# Mutating a minibinder against Cryobacterium immunity protein 53

Target, immunity protein 53 from Cryobacterium: MTFTPTCDPLAHLESELELREQISVMPREPELWWRGWETAGPQPIWSVAFAMDLLGCIDAASGFPWVAISDARSRRWMQACGSPAGLMVELGGVEADSNVMGIVGRPGGGRGYVNLSSKTDHVELREHQILLIPDAQAAFRAWVLSGAYPDPDAYEIEFVTY

Starting binder: MESDKYYVIAIFELFKMEEFRKLFKLRRKLEFMAENPDADPEEIEELMEEFEDKAEKVSEDFEKASEMMESPDFDPEEFFEYLEKV

Co-folded model of the target and the binder:
């Protein structure tokens, strides 16, 4: 059984340029860059709506199993992988001269072991670290708009330092 | 676009993300095994050694990449080729 995604993030580029012309608003300078599996290299992000659509297109059973977004000004990044049934969201960057990384989870929920598998990856994580797409989008939206980490009242992140 | 400051930084940050992600997956596997009463202690020890070796290599690779970016002779094409080979 092969799933075809309902959207094509590369097809959004022309749409995004048209939207930018109409709104003339960018929530952040174009220092946000995205990449997905088998994309040639990072491409700029021009709008919040496009960033949210990228997350909505992730499907581990298809040709778009993950997307990563880098903020070149703050030197932080967020990545999501998974499927419409659930996403793992990772974030990282440099804080106080240390490299940090964490997985975004919900405060409630189970801590048992689960696997998230894709065409390209197998990831072990905890039940509360599987996010529904709207929860992943909310975490990314705050970050895309202002560079803020996800709201600590709504999300739980286990940061580690390297 | 190769001389664009932000593009070079984005490339490096995404490279770092990919390397840290591999290392973090190994760390999560170790954490899961430590909670599993059936896990083989010898296998855990081997994975811990693998994690430490990979963490050291990742740190060394990042340090070299950072030195290239700060060099007065910085060449973006050479830098991108280095990152692809690491």
């Amino acid at each position: 059984m092969t799933f075809t995604p309902t959207c094509d993030p590369l097809a959004h580029l022309e749409s995004e340029l048209e939207l930018r012309e109409q709104i003339s608003v960018m929530p952040r300078e174009p220092e946000l860059w995205w990449r997905g599996w088998e994309t040639a290299g990072p491409q700029p992000i021009w709008s919040v709506a496009f960033a949210m659509d990228l997350l909505g297109c992730i499907d581990a059973a298809s040709g778009f199993p993950w997307v990563a977004i880098s903020d070149a000004r703050s030197r932080r990044w967020m990545q999501a992988c998974g499927s419409p049934a659930g996403l793992m969201v990772e974030l990282g960057g440099v804080e106080a001269d240390s490299n940090v990384m964490g997985i975004v989870g919900r405060p409630g929920g189970g801590r048992g072991y689960v696997n998230l598998s894709s065409k390209t990856d197998h990831v072990e994580l905890r039940e509360h670290q599987i996010l529904l797409i709207p929860d992943a989008q909310a975490a990314f939206r705050a970050w895309v708009l202002s560079g803020a980490y996800p709201d600590p009242d709504a999300y739980e992140i286990e940061f580690v330092t390297y | 676009m190769e001389s664009d400051k932000y593009y070079v930084i984005a490339i490096f940050e995404l490279f770092k993300m990919e390397e840290f992600r591999k290392l973090f997956k190994l760390r999560r596997k170790l954490e899961f095994m430590a909670e599993n009463p059936d896990a083989d202690p010898e296998e855990i020890e081997e994975l811990m050694e693998e994690f430490e070796d990979k963490a050291e290599k990742v740190s060394e690779d990042f340090e070299k990449a950072s030195e290239m970016m700060e060099s007065p002779d910085f060449d973006p094409e050479e830098f991108f080729e280095y990152l692809e080979k690491v």

All structures and binding outcomes here were predicted by computation, and none was measured.

1. With I11V and E13G in the binder's first helix, the predicted interaction was essentially undisturbed. V11 touched target P42 as isoleucine had. G13 gave up the glutamate's salt bridge to target R75 and only grazed S70 and W77, while binder L14 and K25 picked up contacts. The salt bridge therefore seemed dispensable here. The starting design remained the baseline, meaning the best design so far.

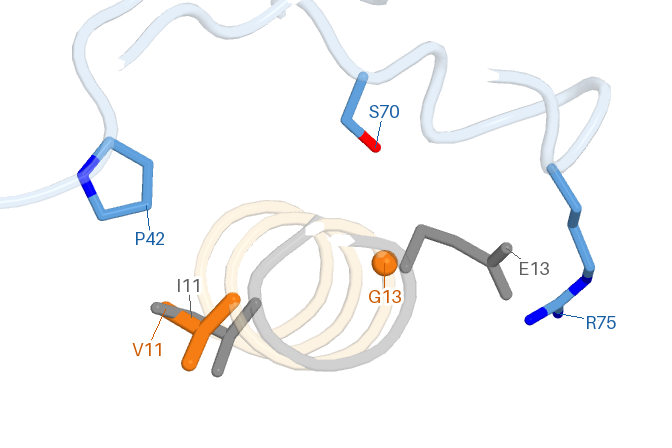
E13G and I11V near target P42, S70 and R75, with old side chains gray, new ones orange and target residues blue. Throughout, dashed lines are the polar contacts of just the one model drawn; the text follows the consensus of the predictions, so the two can differ.

2. A10W, R21H and E31N together gave what was probably a far worse binder. No reliable bound arrangement emerged. In the baseline, A10 lay against target W33, R21 formed salt bridges with target E90 and D121 and a hydrogen bond with Q79, and E31 had no consistent contact. Tryptophan may have crowded W33, or the shorter, mostly neutral histidine may have failed to replace arginine, but the effects could not be separated.

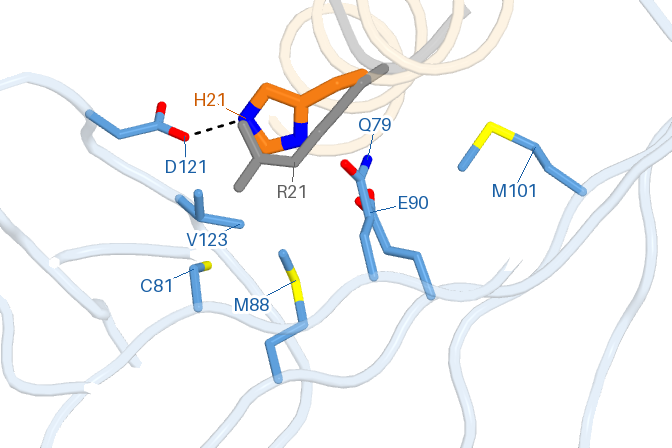
R21H beside target Q79, E90, M101 and D121.

3. The E13Y, R28Y variant was predicted to engage the target far less strongly than the baseline. It could not be placed with confidence. E13 had paired with target R75, and R28 had touched target I103 and hydrogen-bonded to the E124 backbone. Since glycine had been tolerated at 13, added bulk or the change at 28 seemed a likelier cause than the lost salt bridge.

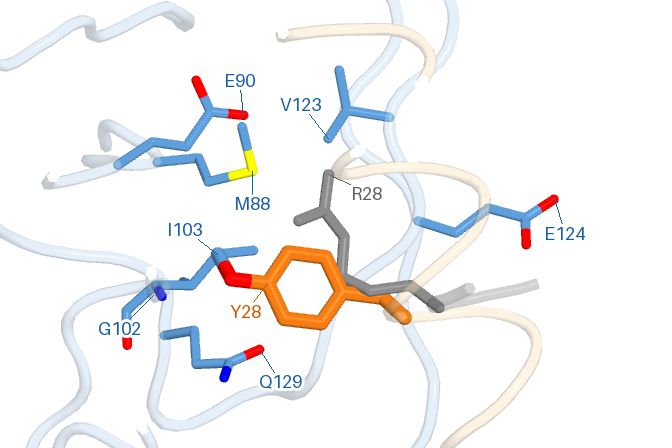
R28Y near target I103, V123, E124 and Q129.

4. Predicted affinity after Y6S and A55E stood above that of the baseline. Y6, near the start of the first helix, had rested against target E31 and A72. The smaller serine instead hydrogen-bonded to target W33 and the P30 backbone, and binder L14 gained contact with A68. Position 55, in the second helix, had no consistent contact before or after. The serine's bonds were the more visible explanation, though it was not tested alone. Both mutations were carried forward.

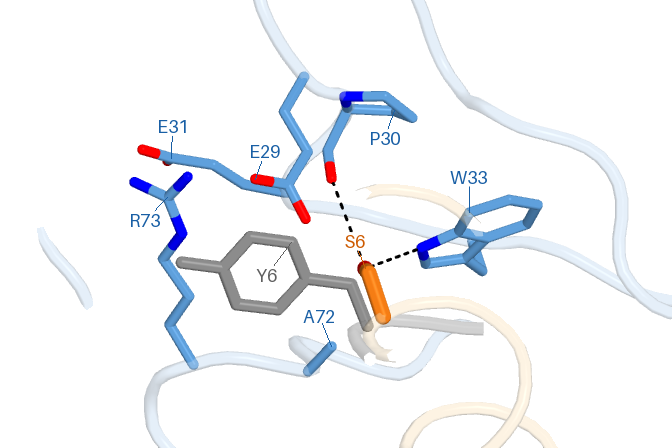
Y6S among target P30, E31, W33 and A72.

5. Relative to the new baseline, F20L and F32V raised the predicted affinity. L20 kept phenylalanine's contacts with target N99 and Y162, while V32 kept Y113 and added E124. Binder R28 now lay against Y113 and E124, and I9 reached R75, although R21 lost its hydrogen bond to Q79 and F24 its contact with V160. Smaller hydrophobic side chains may have let the helix settle more comfortably. Both mutations were kept.

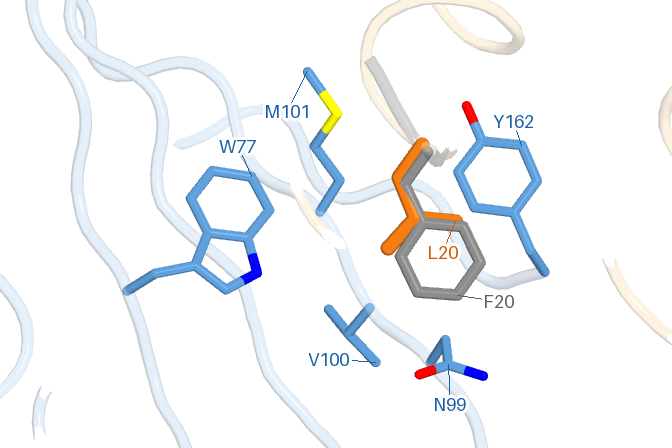
F20L beside target W77, N99 and Y162.

6. I11V and F62G produced predicted binding about equivalent to the baseline's. Valine again preserved the contact with target P42. Glycine removed the second helix's F62 contact with target N99, which suggested that this contact contributed little. Neither mutation was adopted.

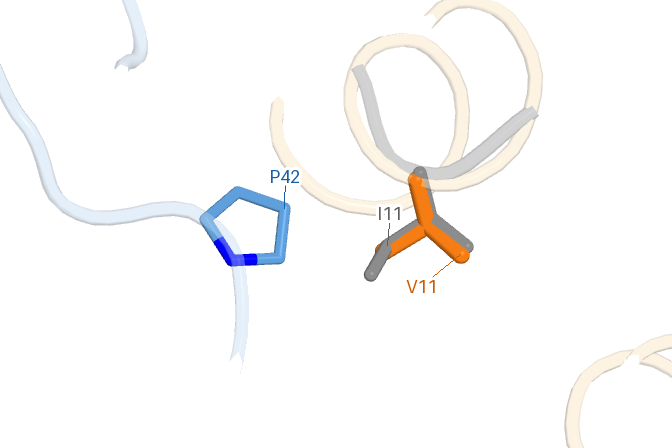
I11V next to target P42.

7. With E13V, E18Q and E35D, the predicted interaction was severely undermined. No dependable complex was obtained. Each binder glutamate had formed a salt bridge with a target arginine: E13 with R75, E18 with R35 and E35 with R126. E35 had also hydrogen-bonded to Y113. Disturbing these pairs together could have been costly, as could placing valine, which branches close to the backbone and is a poor helix former, at 13.

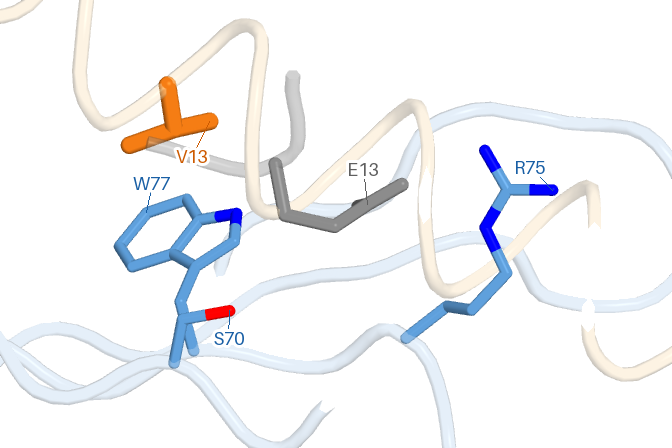
E13V overlaid on the earlier design's pose, near target S70, R75 and W77.

8. L20Y with R28Y probably made a far worse binder. Y20 traded target N99 for M101 and V160 while still touching Y162, and binder L23 lost its contact with Y162. Y28 lay against target I103, E124 and L125 and hydrogen-bonded to Q129, but lacked arginine's salt bridge to E158 and hydrogen bond to the E124 backbone. The new contacts evidently did not compensate. Both the lost charge at 28 and the renewed bulk at 20 were plausible causes.

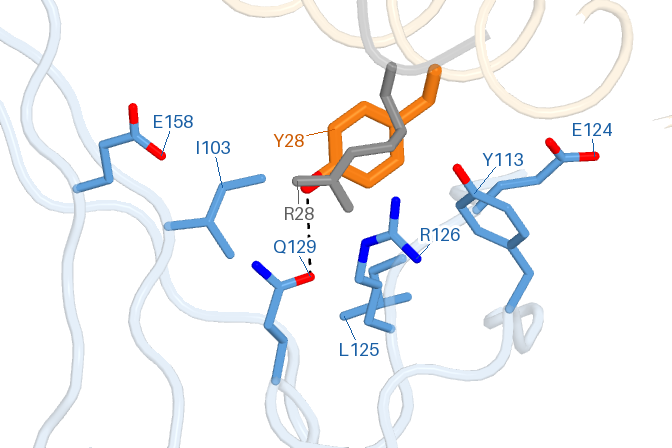
R28Y among target I103, E124, L125, Q129 and E158.

9. The M17A, S59L, S66E variant was predicted to engage the target more strongly than the baseline. M17 had covered target A68, W77 and Q79. Alanine kept W77 and made a backbone hydrogen bond to Q79, while binder L14, L20 and R21 gained contacts with I69, W77 and C81, respectively, as though the helix sat closer. In the second helix, where neither serine had made a consistent contact, L59 met the ring of target Y162 and E66 formed a salt bridge with R75. Any of these could have helped, and all three mutations entered the baseline.

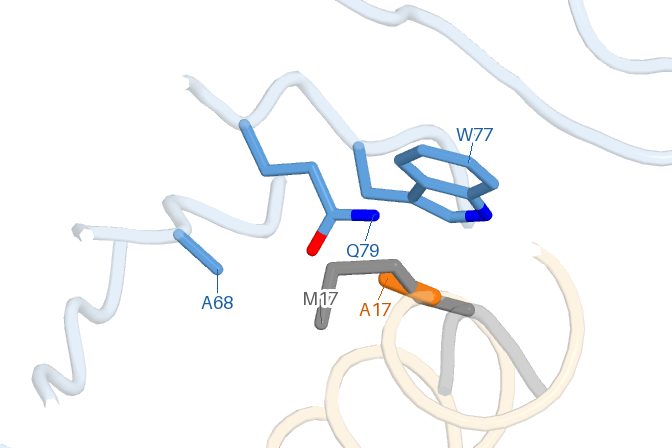
M17A facing target A68, W77 and Q79.

10. Predicted affinity after I11A and E13V fell far below that of the baseline. The variant had no trustworthy bound position. I11 had contacted target P42, which alanine might have been too short to reach, and valine again removed E13's pairing with R75. E13V was shared with trial 7, making it a suspect, though not an isolated cause.

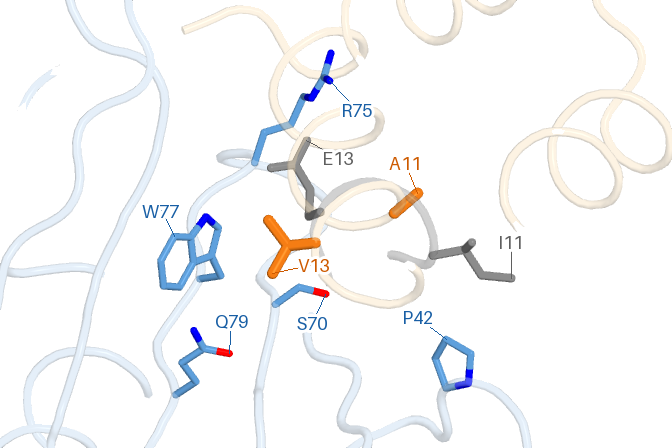
E13V and I11A overlaid on the earlier design's pose, near target P42, S70, R75 and W77.

11. Against the baseline, E2D and R28H lowered the predicted affinity. Position 2 only brushed target E29 with either acidic residue. H28 stayed against target Y113 and E124 and hydrogen-bonded to E124, but lost arginine's salt bridge to E158 and hydrogen bond to Q129. Binder R21 and F24 also lost contact with M88. As with tyrosine, the result suggested that position 28 benefited from a long, positively charged side chain.

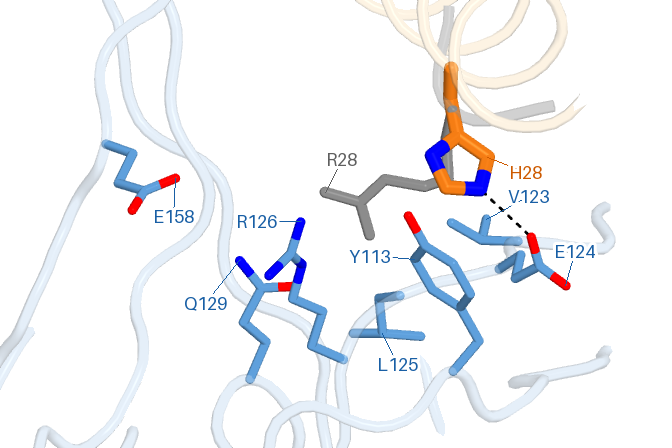
R28H beside target Y113, E124, Q129 and E158.

12. L14I and E18Q produced roughly equivalent predicted binding. I14 kept leucine's contacts with target P42, A68 and S70, exchanging I69 for R35. E18 by now only skimmed target R35 and Q79, whereas glutamine touched W66 and hydrogen-bonded to Q79. Small gains and losses elsewhere, including binder L20 leaving W77, may have balanced out. The baseline stayed.

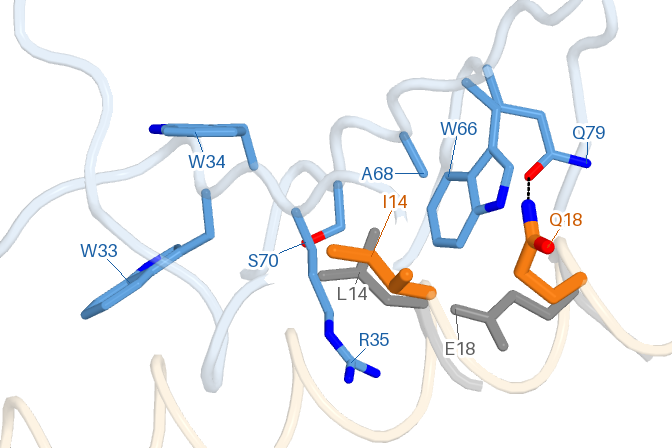
L14I and E18Q near target R35, W66, A68, S70 and Q79.

13. With L14I and L26I, the predicted interaction was largely undisturbed. I14 touched target R35, P42 and A68, giving up I69 and S70, and position 26 had no consistent contact in either form. Position 14 again appeared to accept either hydrophobic isomer, and neither mutation was kept.

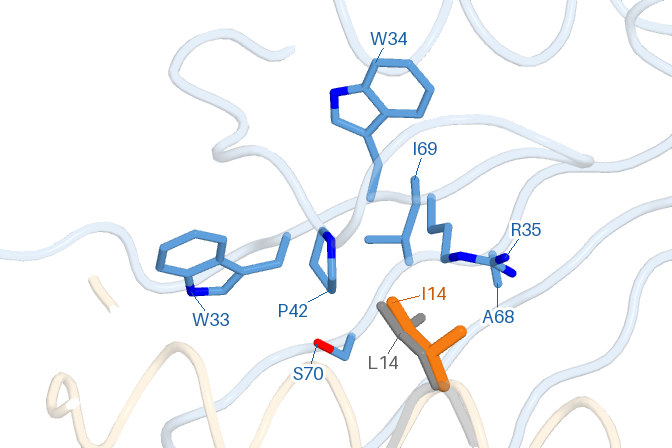
L14I among target R35, P42, A68, I69 and S70.

14. I9T and F12V probably made a worse binder. T9 touched target A72 and R75 as isoleucine had, and position 12 only grazed R75 before and after. Binder S6 lost contact with E29, while R21 regained its hydrogen bond to Q79. These contacts did not explain the drop, although reduced hydrophobic burial or a less stable helix was conceivable.

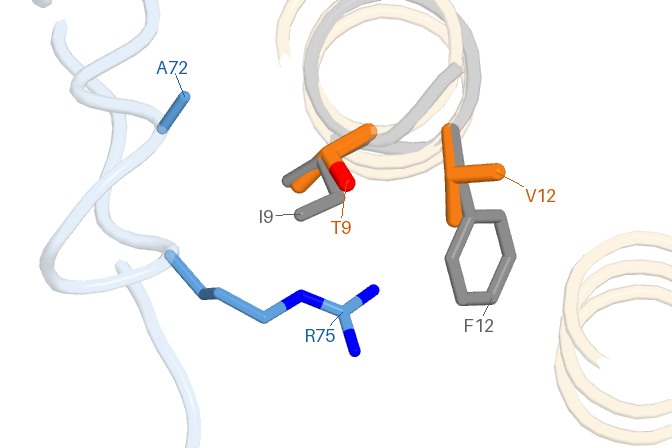
I9T and F12V beside target A72 and R75.

15. The E13V, E18Q, P41Q variant was predicted to engage the target far less strongly than the baseline. No credible bound arrangement was found. Binder P41 had made no consistent contact, and E18Q had been tolerated in trial 12. That pointed again to valine replacing E13 opposite target R75, perhaps through an awkward shape, since glycine had lost the same salt bridge without evident cost.

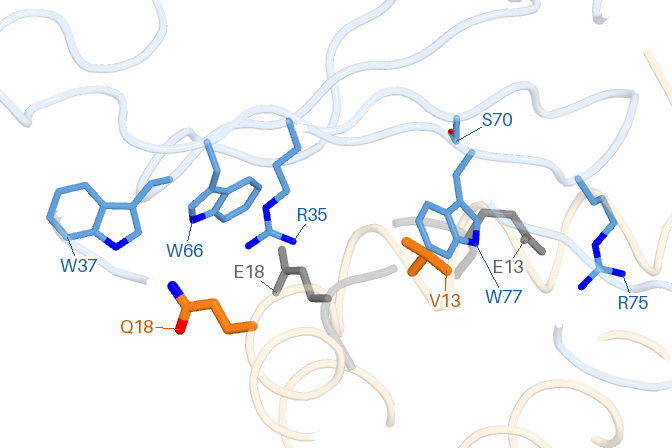
E13V and E18Q overlaid on the earlier design's pose, near target R35, W66, R75 and W77.

16. Predicted affinity after D4S and E35D stood about level with that of the baseline. S4 hydrogen-bonded to target E29, where D4 had made no consistent contact. The shorter D35 kept the hydrogen bond to target Y113 but lost its close packing there and the salt bridge to R126. Either that bridge mattered little or the serine offset its loss. Neither mutation was adopted.

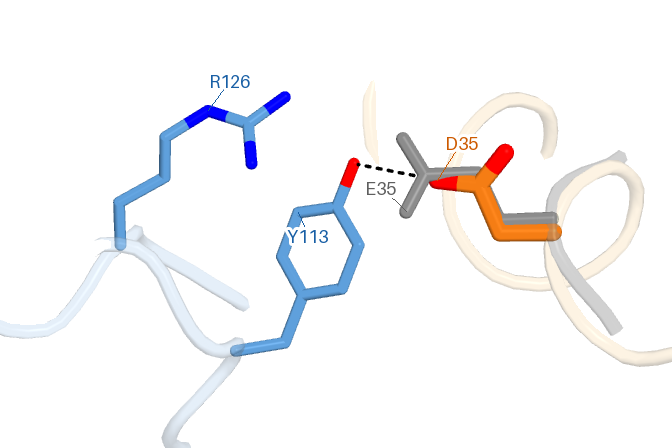
D35 replacing E35 near target Y113 and R126.

The best design overall came from trial 9. It carried Y6S, M17A, F20L, F32V, A55E, S59L and S66E, and was predicted to bind far better than the start, with a confidently modelled interface.

Final binder: MESDKSYVIAIFELFKAEELRKLFKLRRKLEVMAENPDADPEEIEELMEEFEDKEEKVLEDFEKAEEMMESPDFDPEEFFEYLEKV

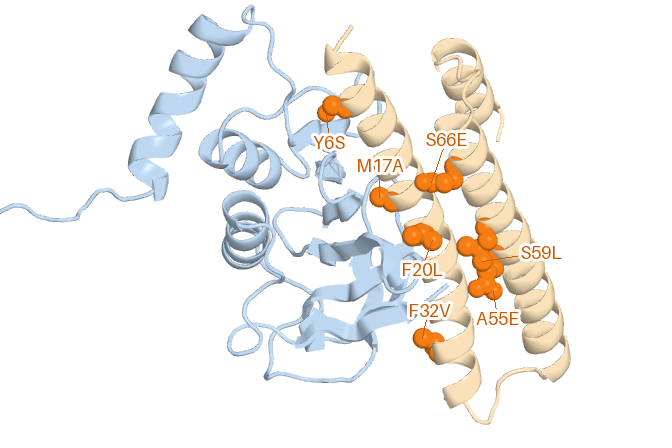
The final complex, with the target pale blue, the binder pale orange and side chains that differ from the start as orange spheres.

The predictions favored a long first helix with compact side chains at several contact points: serine at 6 to hydrogen-bond with target P30 and W33, alanine at 17 against W77, leucine at 20 between W77 and Y162, and valine at 32 against Y113. Isoleucine or valine suited position 11 at target P42, and leucine or isoleucine suited 14 near A68. Binder F24, never mutated, covered a hydrophobic patch including target M88, M101, I103 and V160. The favored designs kept arginine at 21 for target E90 and D121 and at 28 for E124, Q129 and E158. From the second helix, L59 met target Y162 and E66 paired with R75.

The predictions disfavored variants with valine or tyrosine at binder position 13, tyrosine or histidine at 28, or the I9T and F12V pair. Tryptophan at 10, alanine at 11, tyrosine at 20 and histidine at 21 also appeared only in much weaker predicted binders. Because mutations always came in groups, each of these preferences remained an inference.